# Nanobody variants against the head-to-tail stopper

The target, the head-to-tail stopper: MDDLGNQTIRVTVRERGKRGVMTERPGGEYPGCSVQPVSSTEGVPLERHDRWVLYAPPGFPESTENVLDVDGIGPRLHVDGELQTWFDDDGIPDHVWGYLERWEGNG

The starting nanobody: QLQLVESGGGLVQAGGSMRLSCAASGFTFAGESGWHRQAPGKQRELVAKIFGSTTKYDDSVKGRFTISRDNTKNTVYLQMNSLKVEDTAVYYCAADEYSGGTFTYYWGQGTQVTVSS

Modelled complex:
Amino acid sequence: MDDLGNQTIRVTVRERGKRGVMTERPGGEYPGCSVQPVSSTEGVPLERHDRWVLYAPPGFPESTENVLDVDGIGPRLHVDGELQTWFDDDGIPDHVWGYLERWEGNG
Amino acid sequence: QLQLVESGGGLVQAGGSMRLSCAASGFTFAGESGWHRQAPGKQRELVAKIFGSTTKYDDSVKGRFTISRDNTKNTVYLQMNSLKVEDTAVYYCAADEYSGGTFTYYWGQGTQVTVSS
């Protein structure tokens, strides 16, 4: 996909440990991403202002519990749902993609 | 001529079922798609959305409505069961389409669903 950008995403991994206690650790930095806002052709009053499409190299961490800090957009984003793999014409993974939204879950 | 066309709406008695269809023309479903609804005097609200194998539903329809997508038919469906009068609304199909290096969220014109008691 020719549209991957040069945004870097910093990942904080959140995962359930014993008895469901959430833990946080650094999850690395992932350059070569593209994060773009979702747009609408009709101007519906409930526009999706806090929603983005992510393109990332294969291997980008896919957990929806991870907290993302995206260059040019800021911290506290997360993957909404799942990421999907797009394959090139030779069947080789080209990138992953999906949706981000603002994290609203923790205190 | 990119467009989403809803069908399947109409009048149904409370407790009944109805299936809405949304066909895309001029593009292929690749991103998120879903259904929203707007009752008279209310804001448009999300009903259900689907991306890959992930679905999400508004709490008011969980267990009664099912969203699905058939990529070979380029169509998104909303199966609505156990309909209630409060489900009366115009239902809109929406989907992301990739073009020109960006995703654009397109809306259909809507289909009326009226649930009578």
């Amino acid at each position: 996909m020719d549209d991957l950008g040069n945004q870097t995403i910093r990942v904080t991994v959140r995962e359930r440990g014993k008895r469901g206690v959430m833990t946080e650790r650094p999850g690395g930095e992932y350059p070569g991403c593209s994060v773009q806002p979702v747009s609408s052709t009709e101007g519906v009053p409930l526009e999706r202002h806090d929603r983005w499409v992510l393109y990332a190299p294969p291997g980008f961490p896919e957990s929806t519990e991870n907290v993302l800090d995206v260059d040019g957009i800021g911290p506290r984003l997360h993957v909404d749902g799942e990421l999907q793999t797009w394959f090139d014409d030779d069947g080789i993974p080209d990138h992953v993609w999906g949706y981000l939204e603002r994290w609203e879950g923790n205190g | 001529q990119l467009q989403l066309v809803e069908s399947g709406g109409g009048l149904v008695q409370a407790g009944g079922s109805m299936r809405l269809s949304c066909a895309a023309s001029g593009f292929t479903f690749a991103g998120e798609s879903g259904w929203h609804r707007q009752a008279p005097g209310k804001q448009r609200e999300l009903v259900a959305k689907i991306f890959g194998s992930t679905t999400k539903y508004d709490d008011s329809v969980k267990g009664r409505f099912t969203i699905s997508r058939d990529n070979t038919k380029n169509t998104v469906y909303l199966q609505m069961n156990s309909l209630k009068v409060e489900d009366t609304a115009v239902y809109y199909c929406a989907a992301d389409e990739y073009s020109g290096g960006t995703f654009t969220y397109y809306w259909g014109q809507g289909t009326q669903v009226t649930v009578s008691s």

The target site spans strands carrying Trp97 and Tyr99, a loop around Ser39, basic Arg48 and Arg51, and acidic Asp80 and Glu82. Numbering is sequential along each chain, and every replacement is in the binder. All structures and effects on binding are computed, not measured, with outcomes reflecting how a prediction model scores the interface.

## G52Q/T102M

Gly52 in CDR2 grazes target Glu82 and Gln84, and Thr102 in CDR3 grazes target Gln36. What do longer side chains do here?

Predicted affinity decreases, and no reliable pose emerges. Crowding at either position is possible.

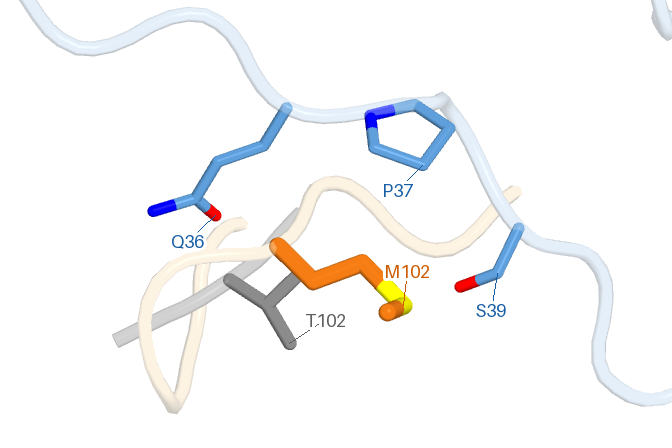
T102M overlaid on the earlier pose near target Gln36, with the old side chain gray, the new orange and target residues blue. Throughout, dashed lines are the polar contacts of just the one model drawn; a bond that most other predictions lack is treated as absent in the text.

## F103A/Y105T

In CDR3, Phe103 lies against target Val53, Tyr55 and Trp97, and Tyr105 against target Arg48. Can both rings go?

The mutant is inferior by the score, its placement uncertain. Lost packing may contribute, but neither replacement can be blamed alone.

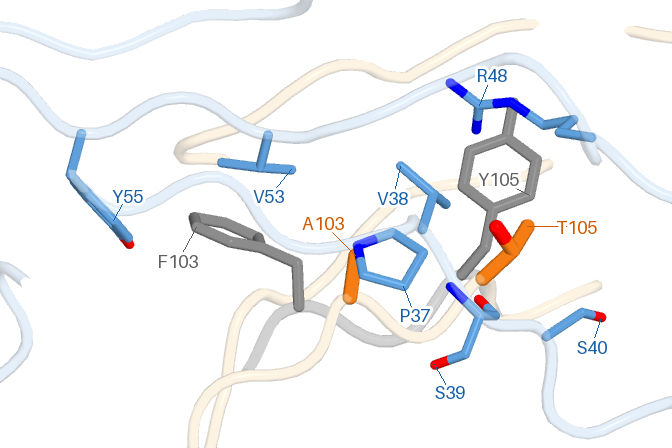
F103A/Y105T overlaid on the earlier pose near target Arg48, Val53 and Tyr55.

## K49V/F51H

In CDR2, Lys49 pairs with target Asp80 but sits near like-charged Arg51, while Phe51 contacts target Gln84 and Trp97 through Tyr99. How do valine and histidine compare?

The modelled interaction gets weaker, with no dependable pose. Losing a salt bridge and hydrophobic contact may outweigh any relief from repulsion.

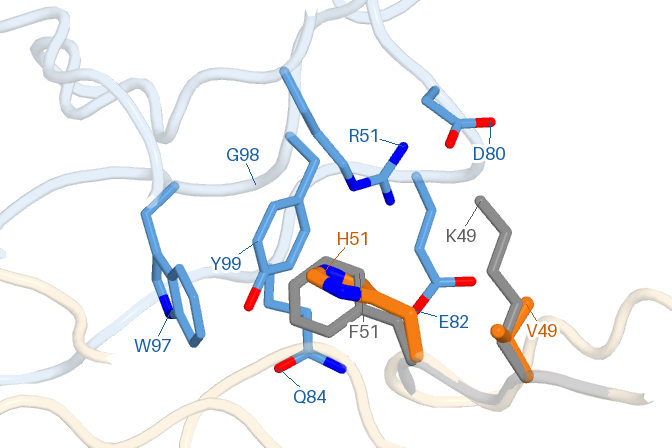
K49V/F51H overlaid on the earlier pose near target Asp80, Trp97 and Tyr99.

## A30Y

Ala30 in CDR1 just reaches target Gln84 and Trp97. Does a ring suit this spot?

Predicted affinity increases, and A30Y is carried forward. Tyr30 only brushes target Trp97, while binder Thr54 gains a backbone hydrogen bond to target Glu82 and binder Phe103 loses one to target Ser39. These contacts do not clearly explain the gain.

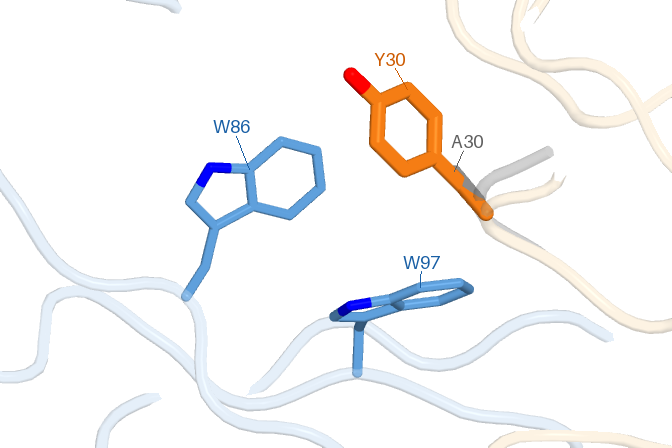
A30Y beside target Trp86 and Trp97.

## Y98I/F103A

In CDR3, Tyr98 now skims target Tyr55, and Phe103 rests on target Val53 and Trp97. What happens when both shrink?

This mutant is far superior by the score and becomes the best design so far. Ile98 packs against target Trp97, and Ala103 pairs its backbone with that of target Ser39. Binder Gly100 and Thr102 gain hydrogen bonds to target Gln36. Less bulk probably lets CDR3 settle closer, though the credit belongs to the pair.

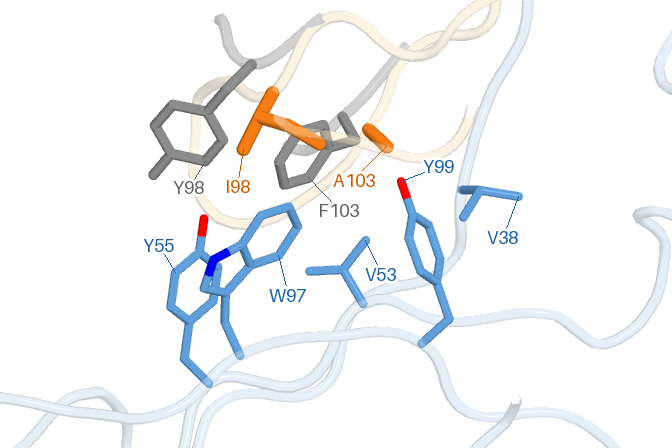
Y98I/F103A beside target Val53, Tyr55 and Trp97.

## K49Y/G100T

Lys49 remains near target Arg51, and the Gly100 backbone bonds to target Gln36. What follows from tyrosine and threonine?

Predicted affinity decreases sharply, leaving no trustworthy pose. Branched threonine may disfavor a loop shape that glycine allows, although tyrosine could also be responsible.

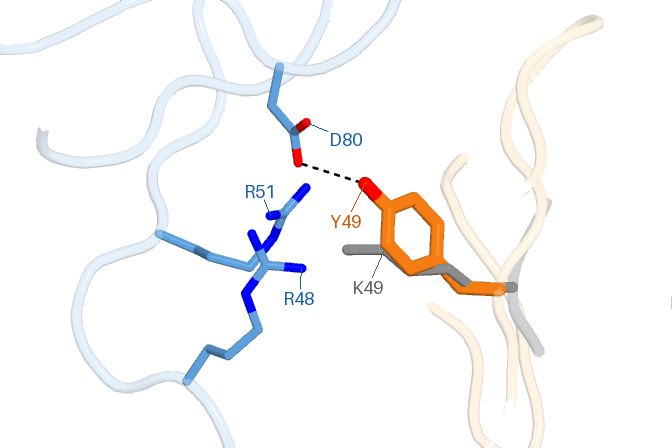
K49Y beside target Arg48, Arg51 and Asp80.

## T102R

Thr102 hydrogen-bonds to the backbone of target Gln36 and Pro37 and touches target Val53. Can arginine stand in?

Predicted affinity is about unchanged, and threonine stays. Arg102 keeps only packing with target Gln36, so the contacts leave this tolerance unexplained.

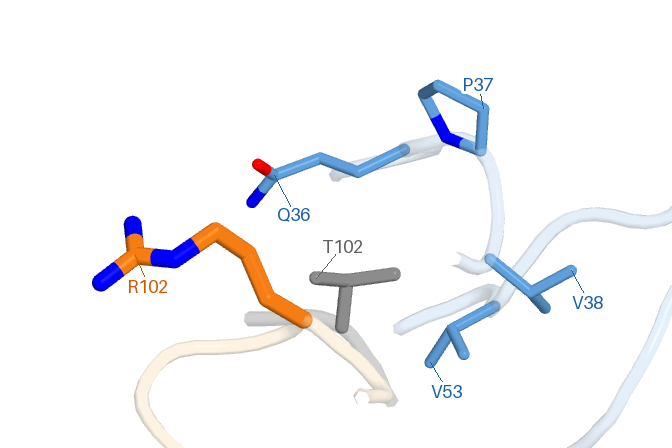
T102R beside target Gln36, Pro37 and Val53.

## G31V/T102V

Gly31 in CDR1 lightly touches target Trp97 and Tyr99, while Thr102 bonds to the target backbone. What about valine at both?

The mutant is far inferior by the score and cannot be placed reliably. Since Arg102 loses the hydrogen bonds at little cost, suspicion falls on crowding at position 31, which is not tested alone.

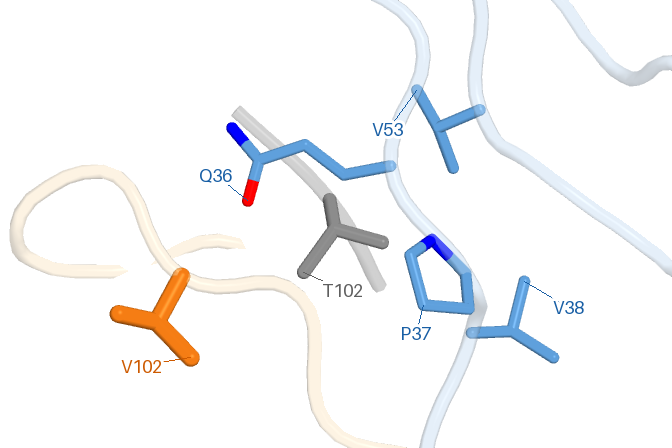
T102V overlaid on the earlier pose near target Gln36 and Pro37.

## F51L

Phe51 spans target Glu82, Gln84 and Trp97 through Tyr99. Does leucine serve as well?

The replacement is expected to reduce affinity. Leu51 retains only target Tyr99, and binder Ser53 and Thr54 lose backbone hydrogen bonds to target Glu82. The broad ring probably helps seat CDR2.

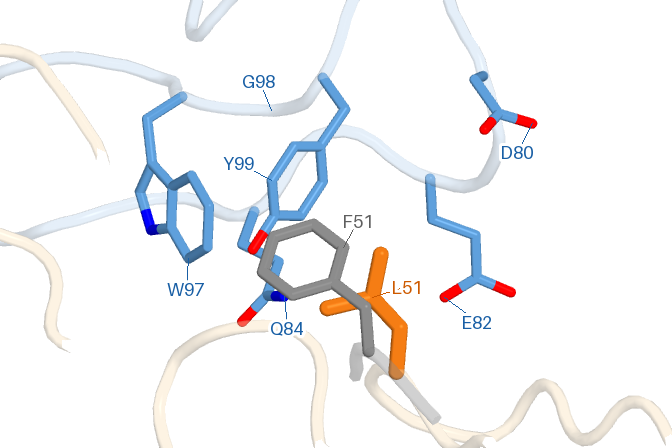
F51L beside target Glu82, Trp97 and Tyr99.

## A103I

Ala103 holds target Ser39 through its backbone. What does a larger hydrophobic side chain bring?

The modelled interaction gets weaker. Ile103 reaches target Val38 and Val53, but CDR3 loses hydrogen bonds to target Gln36, Pro37 and Ser39, suggesting that the bulk displaces the loop.

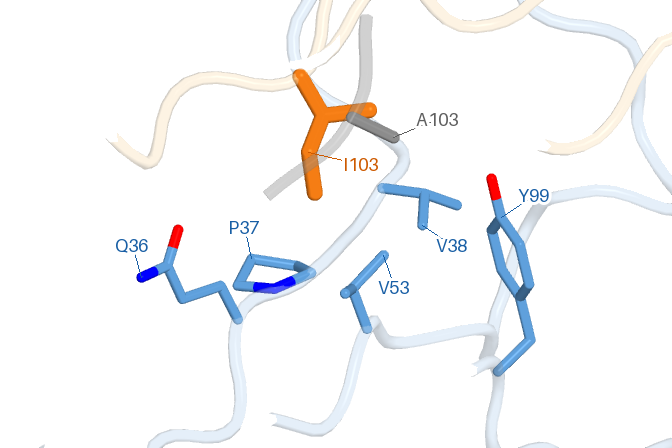
A103I beside target Val38 and Val53.

## T104Q

Thr104 in CDR3 hydrogen-bonds to target Ser39 and leans on Ser40. Is glutamine, also polar, equivalent?

Predicted affinity decreases greatly. Gln104 contacts target Thr41 instead, and binder Gly100 and Thr102 lose their hydrogen bonds to the target. Threonine's short reach may keep the loop aligned.

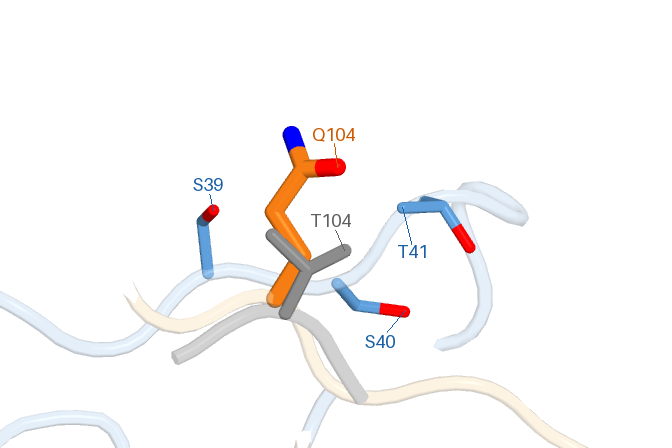
T104Q beside target Ser39, Ser40 and Thr41.

## Y30I

In the best design so far, Tyr30 lies against target Trp86 and Trp97. How does isoleucine fare?

The two are about level by the score, and tyrosine stays. Ile30 keeps contact with target Trp86, so a nonaromatic hydrophobic group seems sufficient.

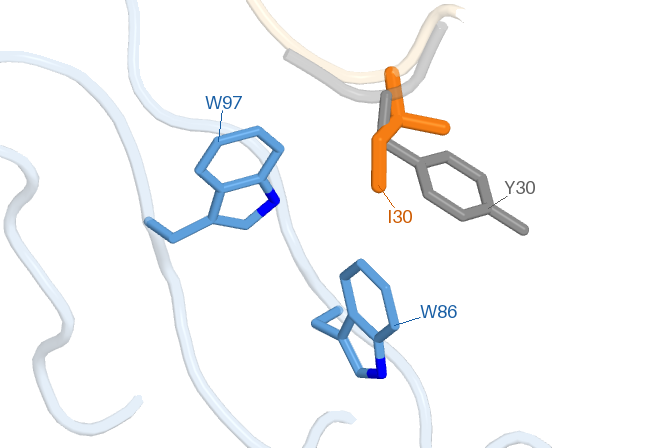
Y30I beside target Trp86 and Trp97.

## Y105S

Tyr105 pairs its backbone with target Ser39 and Thr41 and contacts target Ser40, Pro45 and Arg48. How much does its ring matter?

The modelled interaction holds roughly steady, and tyrosine is retained. Ser105 preserves the backbone pairing, which appears to be this position's main contribution.

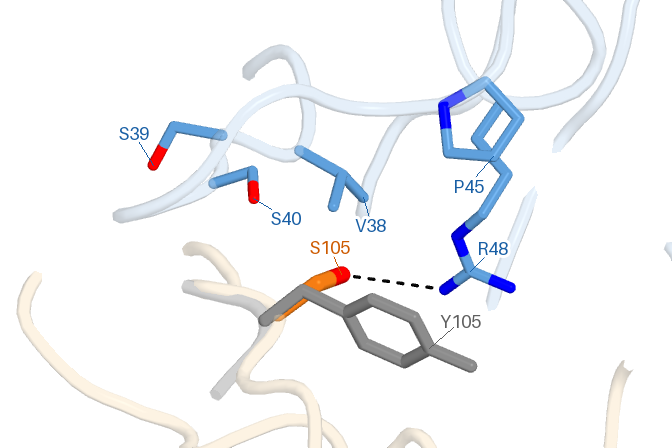
Y105S beside target Ser39, Pro45 and Arg48.

## Y30G/S53P

Tyr30 covers target Trp86 and Trp97, and Ser53 in CDR2 hydrogen-bonds to target Glu82. What do glycine and proline do?

They are expected to reduce affinity greatly. Gly30 scarcely reaches target Trp97, and Pro53, unable to donate a hydrogen bond, merely rests on target Glu82. Binder Thr54 loses its bonds there too. Either replacement could account for the drop.

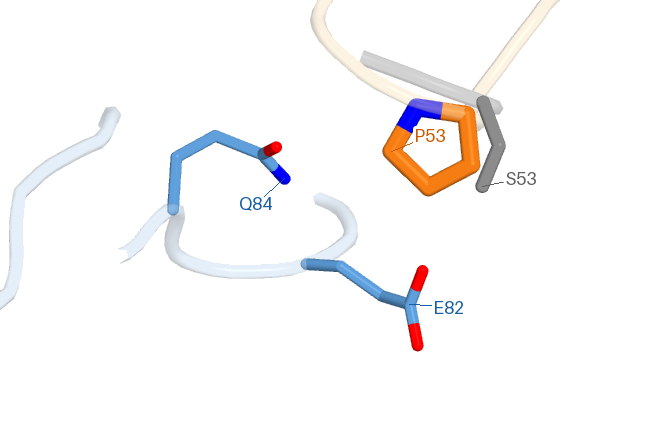
S53P beside target Glu82 and Gln84.

## D96N/Y106R

In CDR3, Asp96 forms a salt bridge with target Arg48 and a hydrogen bond with target Tyr99, while Tyr106 touches target Thr41. How is a shift toward positive charge received?

The mutant is far inferior by the score, with its pose unresolved. The shift plausibly suits the target's arginines poorly, though the two effects are not separated.

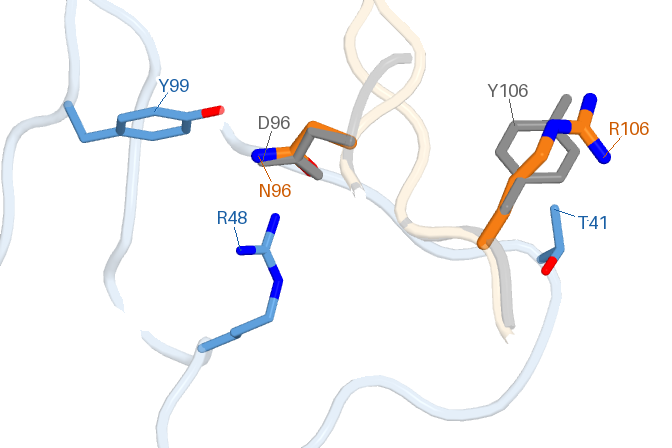
D96N/Y106R overlaid on the earlier pose near target Thr41, Arg48 and Tyr99.

## K49I/G100L

Lys49 neighbors target Arg51, and Gly100 bonds to target Gln36. Do hydrophobic residues fit here?

The modelled interaction gets much weaker. Ile49 grazes target Arg48, and Leu100 trades the hydrogen bond for contact with target Tyr55. Glycine may be needed, but each mutant replacing it also replaces Lys49.

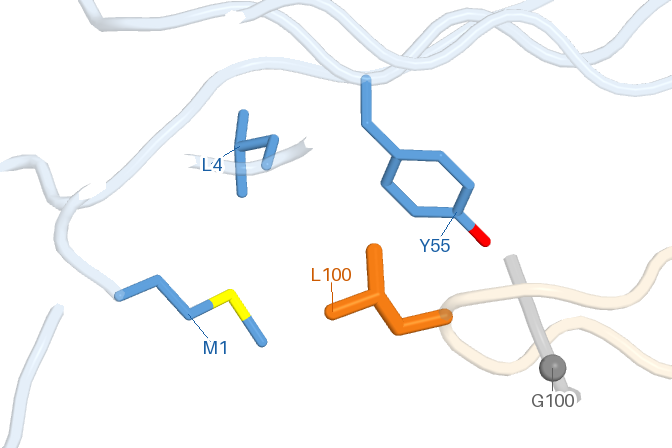
G100L beside target Met1, Leu4 and Tyr55.

## A103W

Ala103 lies backbone to backbone with target Ser39. What if it becomes tryptophan?

Predicted affinity decreases steeply, and no convincing pose results. As with isoleucine, bulk probably obstructs the close approach of the backbones.

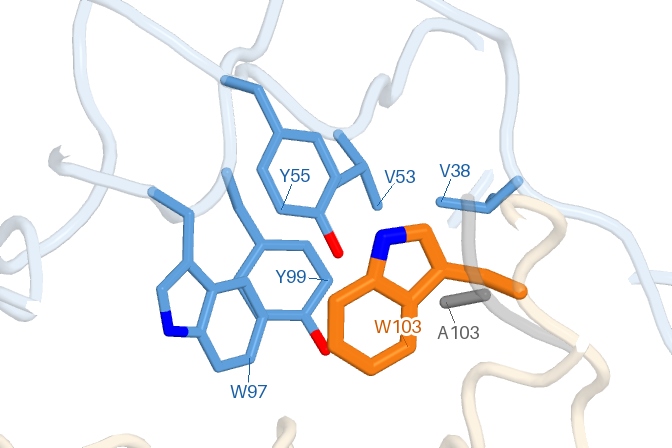
A103W overlaid on the earlier pose near target Val38, Val53 and Trp97.

## E32F

Glu32 in CDR1 forms salt bridges with target Arg48 and Arg51 and contacts target Tyr99, but sits near the target's like-charged Asp80. How does a neutral ring compare?

It is far inferior by the score, with no reliable placement. The salt bridges likely matter more than the repulsion.

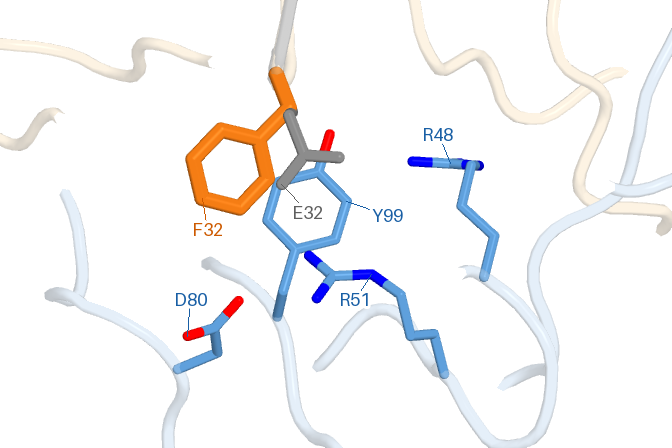
E32F overlaid on the earlier pose near target Arg48, Arg51 and Asp80.

## What the target asks of a binder

The best design overall is A30Y/Y98I/F103A, far superior to the start by the score, with a moderately confident predicted interface.

Its sequence: QLQLVESGGGLVQAGGSMRLSCAASGFTFYGESGWHRQAPGKQRELVAKIFGSTTKYDDSVKGRFTISRDNTKNTVYLQMNSLKVEDTAVYYCAADEISGGTATYYWGQGTQVTVSS

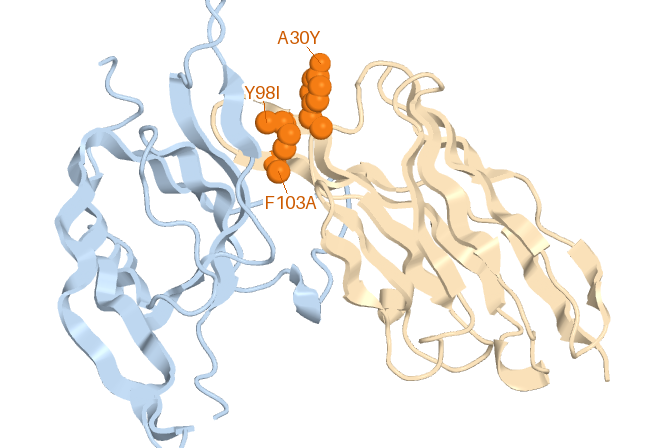
The final complex, target pale blue and binder pale orange, with side chains that differ from the start as orange spheres.

The predictions favor a CDR3 that hydrogen-bonds closely along target Gln36 to Thr41, with small Ala103, short polar Thr104 and probably Gly100. They also favor hydrophobic cover for target Trp86, Trp97 and Tyr99, supplied by binder Phe51, Ile98 and tyrosine or isoleucine at 30. Binder Glu32, and probably Asp96, complements the target's arginines, while binder Ser53 and Thr54 offer hydrogen bonds to target Glu82.

Binder positions 102 and 105 tolerate arginine and serine, respectively. The predictions argue against enlarging Ala103, lengthening Thr104, trimming Phe51 or removing the negative charge that faces the target's arginines.